The target is a Bacillales protein annotated as an antibiotic biosynthesis monooxygenase. The binding site spans a helical surface and the neighbouring strands.

Target sequence: MAKIAITAVFKPKNGHKDALLDELEKVKKVSRKEEGCLQYDLHQSIESNTIFLYEVWKDSGAVQNHIETVHYKTYRDNTEDLLESREVSKWNLI

The starting binder is a three-helix miniprotein of 84 residues: DFFRQFSPERQQRIQQIVDRRIDYLIERARRRGPRAERARRRLERFVRDFNRAVRIVERRQRRHGLSPDETYDEFIDALQSILL

Structure prediction before any mutation:
């Protein structure tokens, strides 16, 4: 089974970066406890308010389980109004 | 049609994934205010993106001679990208 990487780039609305980081830290802590989570790391841009999330999951099934969790749904609900944009991409590891 | 090539278990798996996402969005859409409006738009987008994914994967299957197993894997991958 092939590992899956996920990249997410978050651009917060003006004045909402701290609230966004709060929610992302919460979902990070719980997501790291998922059996199929191999990596889940948050990064701040040095030059802007952009936040970069890098995830690695053991397989596609692990990604599906993650999407269906309460903590994933909660983070999506709680960050929807904090974001100017959210761009997510999925990658095979080679 | 497109889904008939997959085993009954795989068809059921797709249906379960779709139903869970739709149920989630309908629950939110029943509320009032801006969040409910966004949930309704997300539901419309999900249906549109799902139908587009079917067309794209079906075209790829024909062009590249994908087996039903390969086609299922590509479709599940596309569906997951929509859900993320």
């Amino acid at each position: 089974m092939a590992k899956i990487a996920i990249t997410a780039v978050f651009k917060p609305k003006n004045g909402h970066k701290d609230a966004l980081l709060d929610e992302l830290e919460k979902v990070k802590k719980v997501s790291r406890k998922e059996e199929g989570c191999l990596q889940y790391d948050l990064h701040q841009s040095i030059e802007s308010n952009t936040i970069f999330l890098y995830e690695v999951w053991k397989d596609s099934g692990a990604v599906q389980n993650h999407i269906e969790t309460v903590h994933y749904k909660t983070y999506r609900d709680n960050t929807e109004d904090l974001l100017e944009s959210r761009e997510v991409s999925k990658w095979n590891l080679i | 049609d497109f889904f008939r090539q997959f085993s009954p278990e795989r068809q059921q798996r797709i249906q379960q994934i779709v139903d869970r996402r739709i149920d989630y969005l309908i629950e939110r859409a029943r509320r009032r205010g801006p969040r409910a409006e966004r949930a309704r738009r997300r539901l419309e987008r999900f249906v549109r993106d799902f139908n587009r994914a079917v067309r794209i994967v079906e075209r790829r299957q024909r062009r590249h001679g994908l087996s039903p197993d390969e086609t299922y894997d590509e479709f599940i991958d596309a569906l997951q990208s929509i859900l993320l």

Every structure and binding outcome here is a computational prediction, not a measurement. All mutations are in the binder, and each design is built on and compared with the current lead, initially the starting sequence.

## Design 1

The mutation p.Ile17Arg is predicted to be strongly deleterious. Ile17, in the binder's first helix, packs against target Gln64, whereas the arginine variant has no reliable binding pose. A long, charged side chain probably suits this close contact poorly.

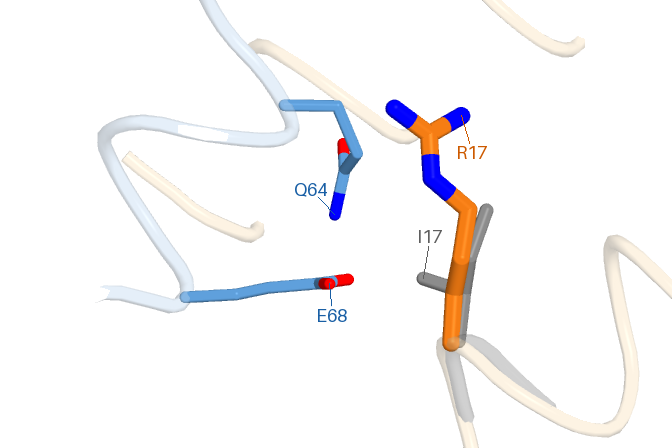
p.Ile17Arg overlaid on the lead's pose near target Gln64 and Glu68, with the old side chain gray, the new one orange and target residues blue. In every panel, a dashed line is a polar contact in that particular model; only those that persist from model to model count as bonds in the text.

## Design 2

With p.Arg38Leu/p.Leu84Ala, predicted binding is much weaker. Arg38, in the second helix, forms salt bridges with target Glu80 and Asp81, while the terminal Leu84 nestles against target Ile6, Ile67, Val88 and Lys90. The variant cannot be placed confidently, and either the lost charge or the lost hydrophobic bulk could be responsible.

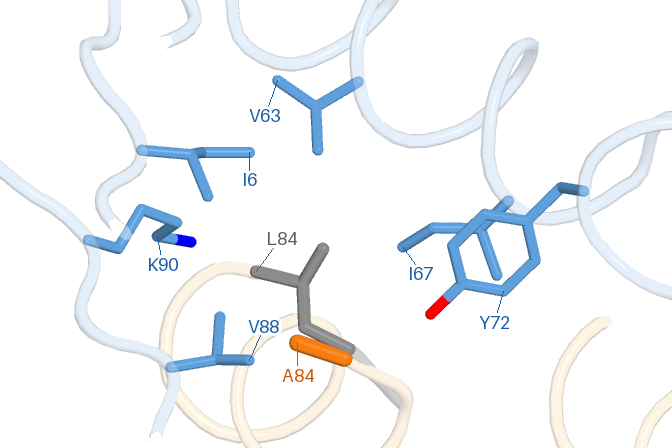
p.Leu84Ala overlaid on the lead's pose, with target Ile6, Ile67, Val88 and Lys90.

## Design 3

The pair p.Ser81His/p.Leu84Glu is predicted to be highly deleterious. Binder Ser81 only grazes target Lys90, but Leu84 occupies a largely nonpolar patch. Burying a carboxylate there would be costly and may explain why no convincing pose emerges, though the histidine could contribute.

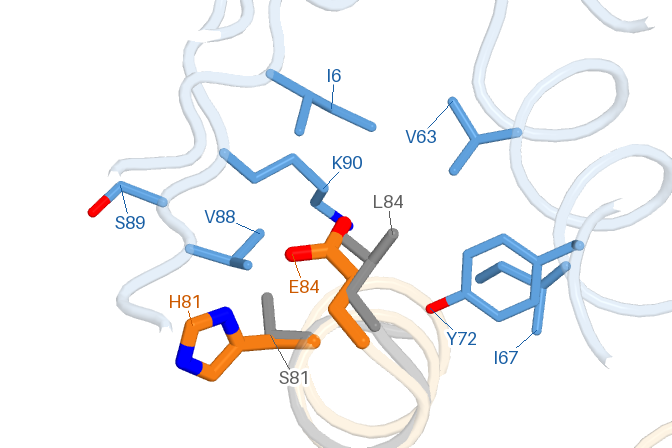
p.Ser81His/p.Leu84Glu overlaid on the lead's pose, with target Ile6, Ile67 and Lys90.

## Design 4

The p.Arg13Phe/p.Leu83Ile variant is predicted to bind more tightly and becomes the current lead. Arg13 hardly reaches target Gln64, whereas phenylalanine packs against it. Position 83, in the third helix, touches target Ile67 with either side chain. The new aromatic contact is a plausible source of the gain, but branching at 83 may also help.

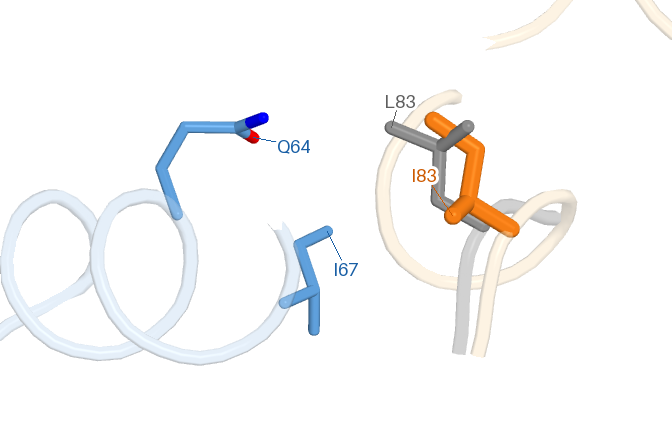
p.Leu83Ile beside target Gln64 and Ile67.

## Design 5

Introducing p.Arg28Gln/p.Arg42Ala is predicted to be deleterious. Gln28 gives up the salt bridge from Arg28 to target Asp77, and binder Tyr24 loses its hydrogen bond to that aspartate. Ala42 removes a positive charge near target Arg76, and binder Arg35 gains a bridge to target Asp77, but apparently neither compensates.

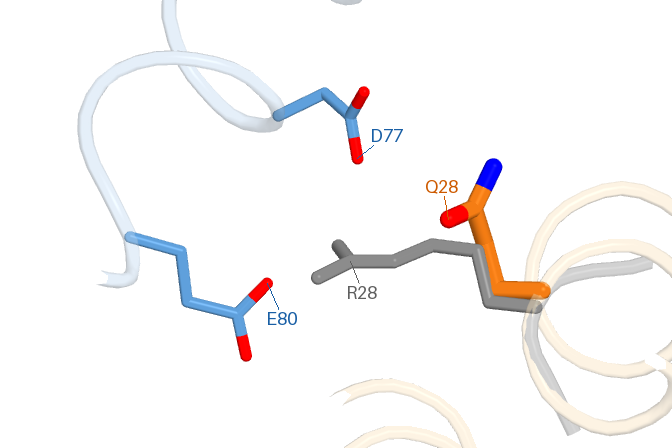
p.Arg28Gln with target Asp77 and Glu80.

## Design 6

For p.Arg28Tyr/p.Ile83Leu, the prediction is weaker binding. The restored Leu83 still packs against target Ile67, but Tyr28 cannot pair with target Asp77 as arginine does, and binder Arg35 loses its bridge to target Asp81. Lost charge pairing is a likely cause, although the reversion may share the blame.

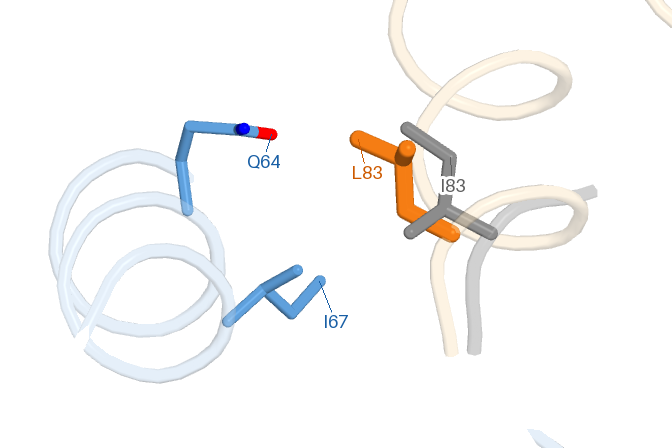
p.Ile83Leu beside target Gln64 and Ile67.

## Design 7

The mutation p.Asp77Asn is predicted to be neutral, so the lead stays. The binder's own Asp77, in the third helix, forms a salt bridge with target Lys90. Asparagine substitutes a hydrogen bond and keeps the backbone contact, while binder Gln80 loses a hydrogen bond to target Ser60. A polar partner seems sufficient here.

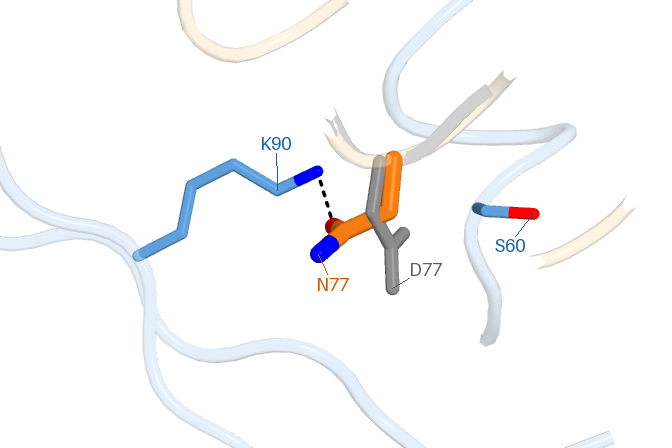
p.Asp77Asn with target Ser60 and Lys90.

## Design 8

Predicted binding is essentially unchanged by p.Arg28Lys/p.Ile56Ala, and neither mutation is kept. Lys28 preserves the salt bridge to target Asp77 and also reaches target Glu80, while position 56 makes no lasting target contact before or after. Together with designs 5 and 6, this suggests that positive charge is what matters at 28.

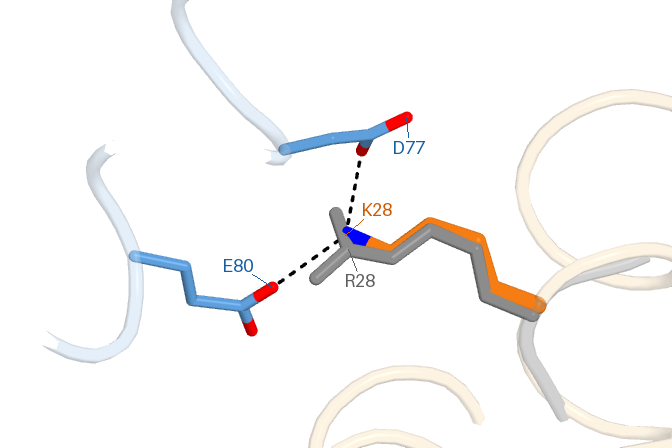
p.Arg28Lys with target Asp77 and Glu80.

## Design 9

The p.Ile17Glu/p.Leu84Val variant is predicted to bind far more weakly. Glutamate puts a charge where Ile17 meets target Gln64, and valine shortens the side chain lying against target Ile6 and Ile67. No dependable pose remains, and the two effects cannot be separated.

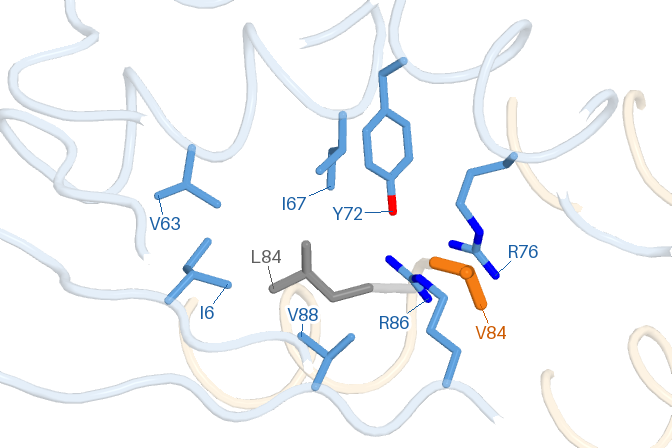
p.Leu84Val overlaid on the lead's pose, with target Ile6, Ile67 and Val88.

## Design 10

Combining p.Phe13Ile/p.Tyr24Ile is predicted to be strongly deleterious. Ile13 loses the phenylalanine's contact with target Gln64. Ile24 still packs against target Lys73 but has no hydroxyl to bond with target Asp77, which gains a bridge from binder Arg35. Both positions may need the reach of an aromatic ring.

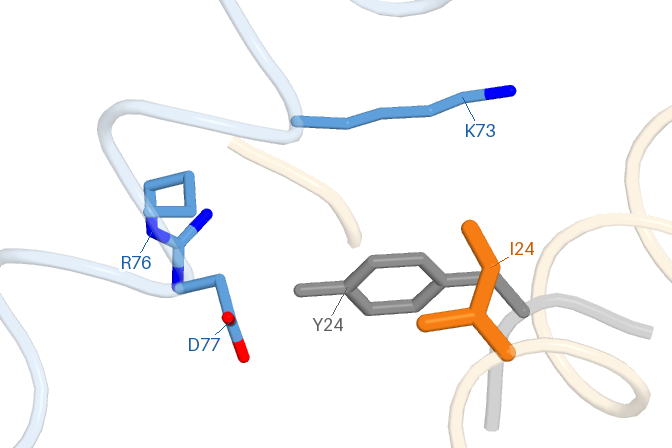
p.Tyr24Ile with target Lys73, Arg76 and Asp77.

## Design 11

Much weaker binding is predicted for p.Gln80Met/p.Ser81Ala. Binder Gln80 packs against target Val63 and hydrogen-bonds to target Ser60, Gln64 and Lys90, a network methionine cannot reproduce. Since Ser81 is peripheral, losing the amide is the likelier reason that the variant's pose is uncertain.

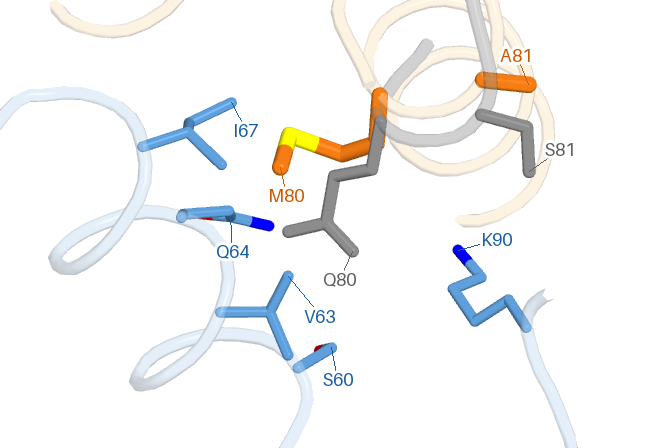
p.Gln80Met/p.Ser81Ala with target Ser60, Val63, Gln64 and Lys90.

## Design 12

The charge reversal p.Glu74Arg is predicted to be neutral and is not carried forward. Neither side chain at this third-helix position engages the target steadily, consistent with the lack of effect.

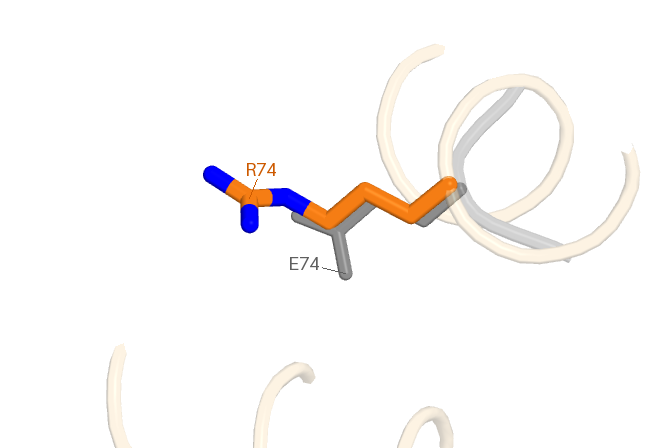
p.Glu74Arg, with no target residue close enough to draw.

## Design 13

The pair p.Gln16Arg/p.Arg20Ser is predicted to be beneficial, giving a new lead. Gln16 has no stable target contact, but Arg16 hydrogen-bonds to target Asn65 and takes over the salt bridge to target Glu68 from Arg20. The small Ser20 packs against that glutamate, and binder Phe13 now also touches target Gly61.

Binder Arg42 no longer sits close to target Arg76, although hydrogen bonds to target Ser60 and Lys90 are lost. Moving the arginine one helical turn seems to improve the fit, but neither mutation is tested alone.

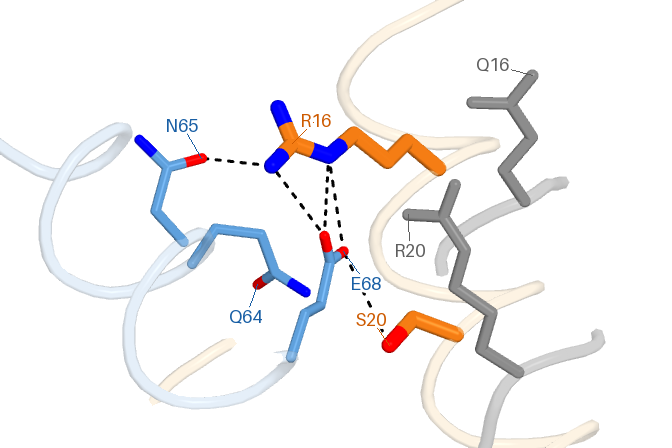
p.Gln16Arg/p.Arg20Ser with target Gln64, Asn65 and Glu68.

## Design 14

With p.Phe13Tyr/p.Arg28Ile, the binder is predicted to bind much more weakly. Tyr13 loses the phenylalanine's packing against target Gly61 and only brushes Gln64, perhaps because its hydroxyl fits poorly. Ile28 forfeits the bridge to target Asp77. Nearby contacts rearrange too, with binder Arg16 releasing target Asn65, so either mutation could be costly.

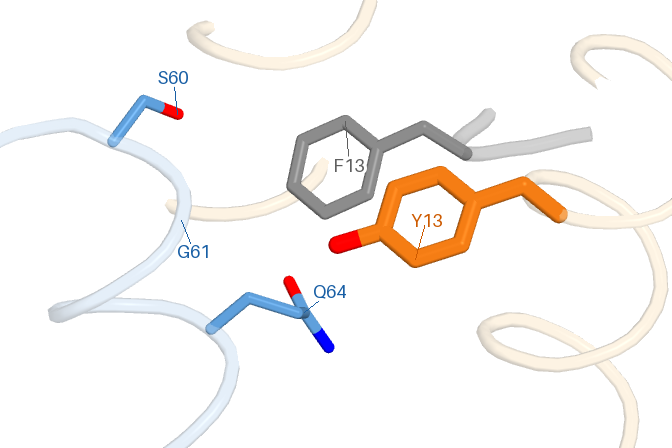
p.Phe13Tyr with target Ser60, Gly61 and Gln64.

## Design 15

The p.Ser20Asn/p.Tyr24Gln combination is predicted to be deleterious. Asn20 keeps contact with target Glu68 and adds a hydrogen bond to target Lys73. Gln24 still lies against that lysine but lacks the tyrosine's bond to target Asp77. As in design 10, replacing Tyr24 may be the problem.

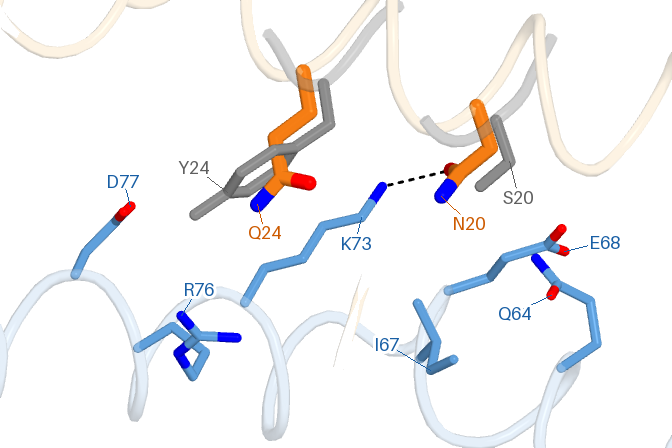
p.Ser20Asn/p.Tyr24Gln with target Glu68, Lys73 and Asp77.

## Design 16

The p.Arg21Glu variant is predicted to bind more tightly and becomes the current lead. Neither residue at 21 holds a target contact, and binder Arg42 actually trades a salt bridge with target Glu80 for proximity to the like-charged target Arg76. The contacts do not explain this gain, though better charge balance within the arginine-rich binder is one possibility.

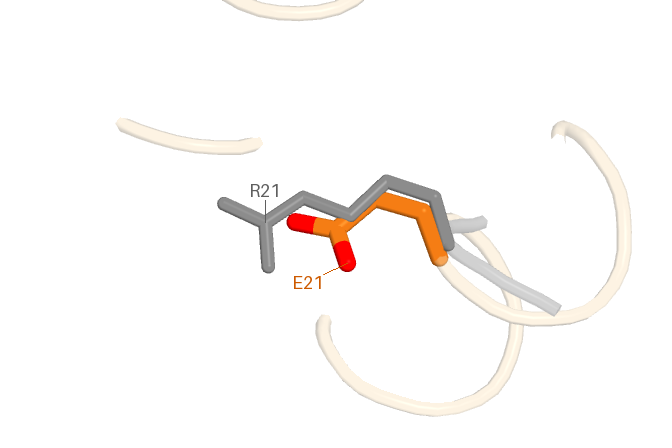
p.Arg21Glu, with no target residue near enough to show.

## Design 17

A strongly deleterious effect is predicted for p.Ile83Phe/p.Leu84Glu. Phenylalanine adds bulk where Ile83 meets target Ile67, and glutamate again brings charge to the leucine's nonpolar patch. As in design 3, which shares Glu84, no trustworthy pose is found, pointing toward the glutamate without clearing Phe83.

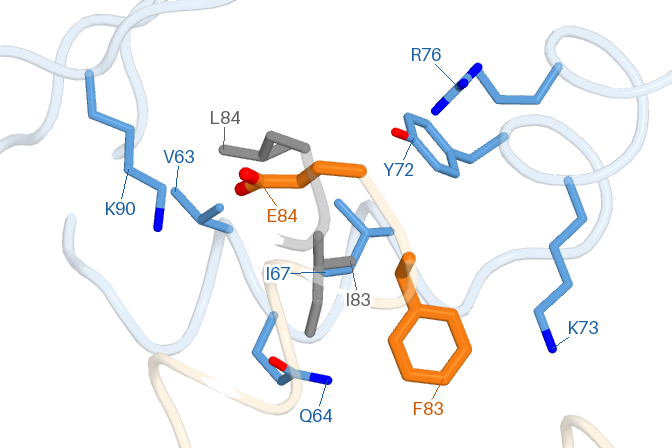
p.Ile83Phe/p.Leu84Glu with target Val63, Ile67, Arg76 and Lys90.

## Design 18

The pair p.Asp23Asn/p.Arg28Lys is predicted to be neutral, leaving the lead unchanged. Position 23 stays out of steady contact, Lys28 again bridges target Asp77 and Glu80, and the backbone of binder Ile83 gains a hydrogen bond to target Arg76. Additional contacts need not improve a design.

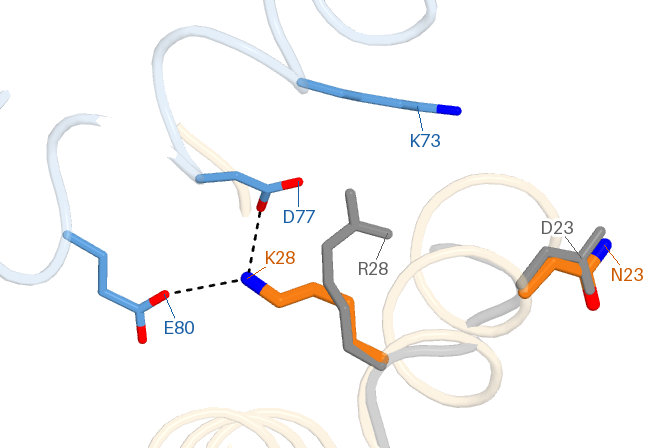
p.Asp23Asn/p.Arg28Lys with target Lys73, Asp77 and Glu80.

## The resulting binder

Design 16 is the best overall, carrying p.Arg13Phe/p.Gln16Arg/p.Arg20Ser/p.Arg21Glu/p.Leu83Ile. It has a confidently modelled interface and is predicted to bind far more tightly than the starting design.

Final sequence: DFFRQFSPERQQFIQRIVDSEIDYLIERARRRGPRAERARRRLERFVRDFNRAVRIVERRQRRHGLSPDETYDEFIDALQSIIL

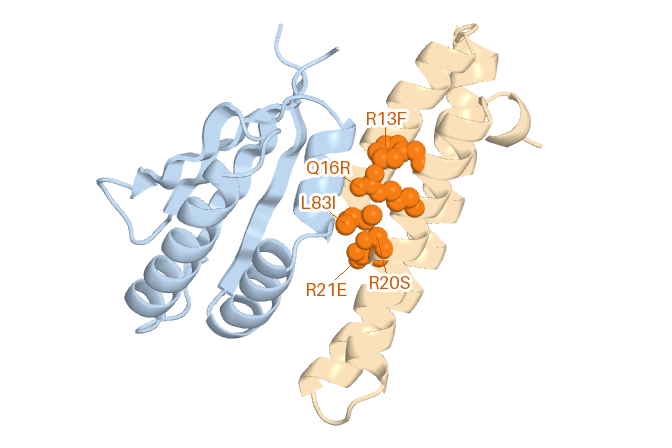
The final complex, with the target pale blue, the binder pale orange and side chains that differ from the start as orange spheres.

## What this target wants

The predictions favor hydrophobic packing at both ends of the binder: Phe13 and Ile17 against target Gly61 and Gln64, and Ile83 and Leu84 around target Ile67, with the leucine also reaching target Ile6. They also favor positive charges facing the target's acids: Arg16 at Glu68, accompanied by a small Ser20, and arginine or lysine at 28 beside Asp77. Binder Arg35 and Arg38 extend this pairing to target Glu80 and Asp81, though their individual contributions are untested.

The favored hydrogen bonds come from binder Tyr24 to target Asp77 and from binder Gln80 to target Ser60, Gln64 and Lys90. Binder position 77 accepts aspartate or asparagine, and glutamate is preferred to arginine at 21 for unclear reasons.

The predictions argue against charge at 17, a smaller or acidic residue at 84, an uncharged residue at 28, and replacing Phe13, Tyr24 or Gln80. Most of these warnings rest on paired mutations, so they are less certain for any one position.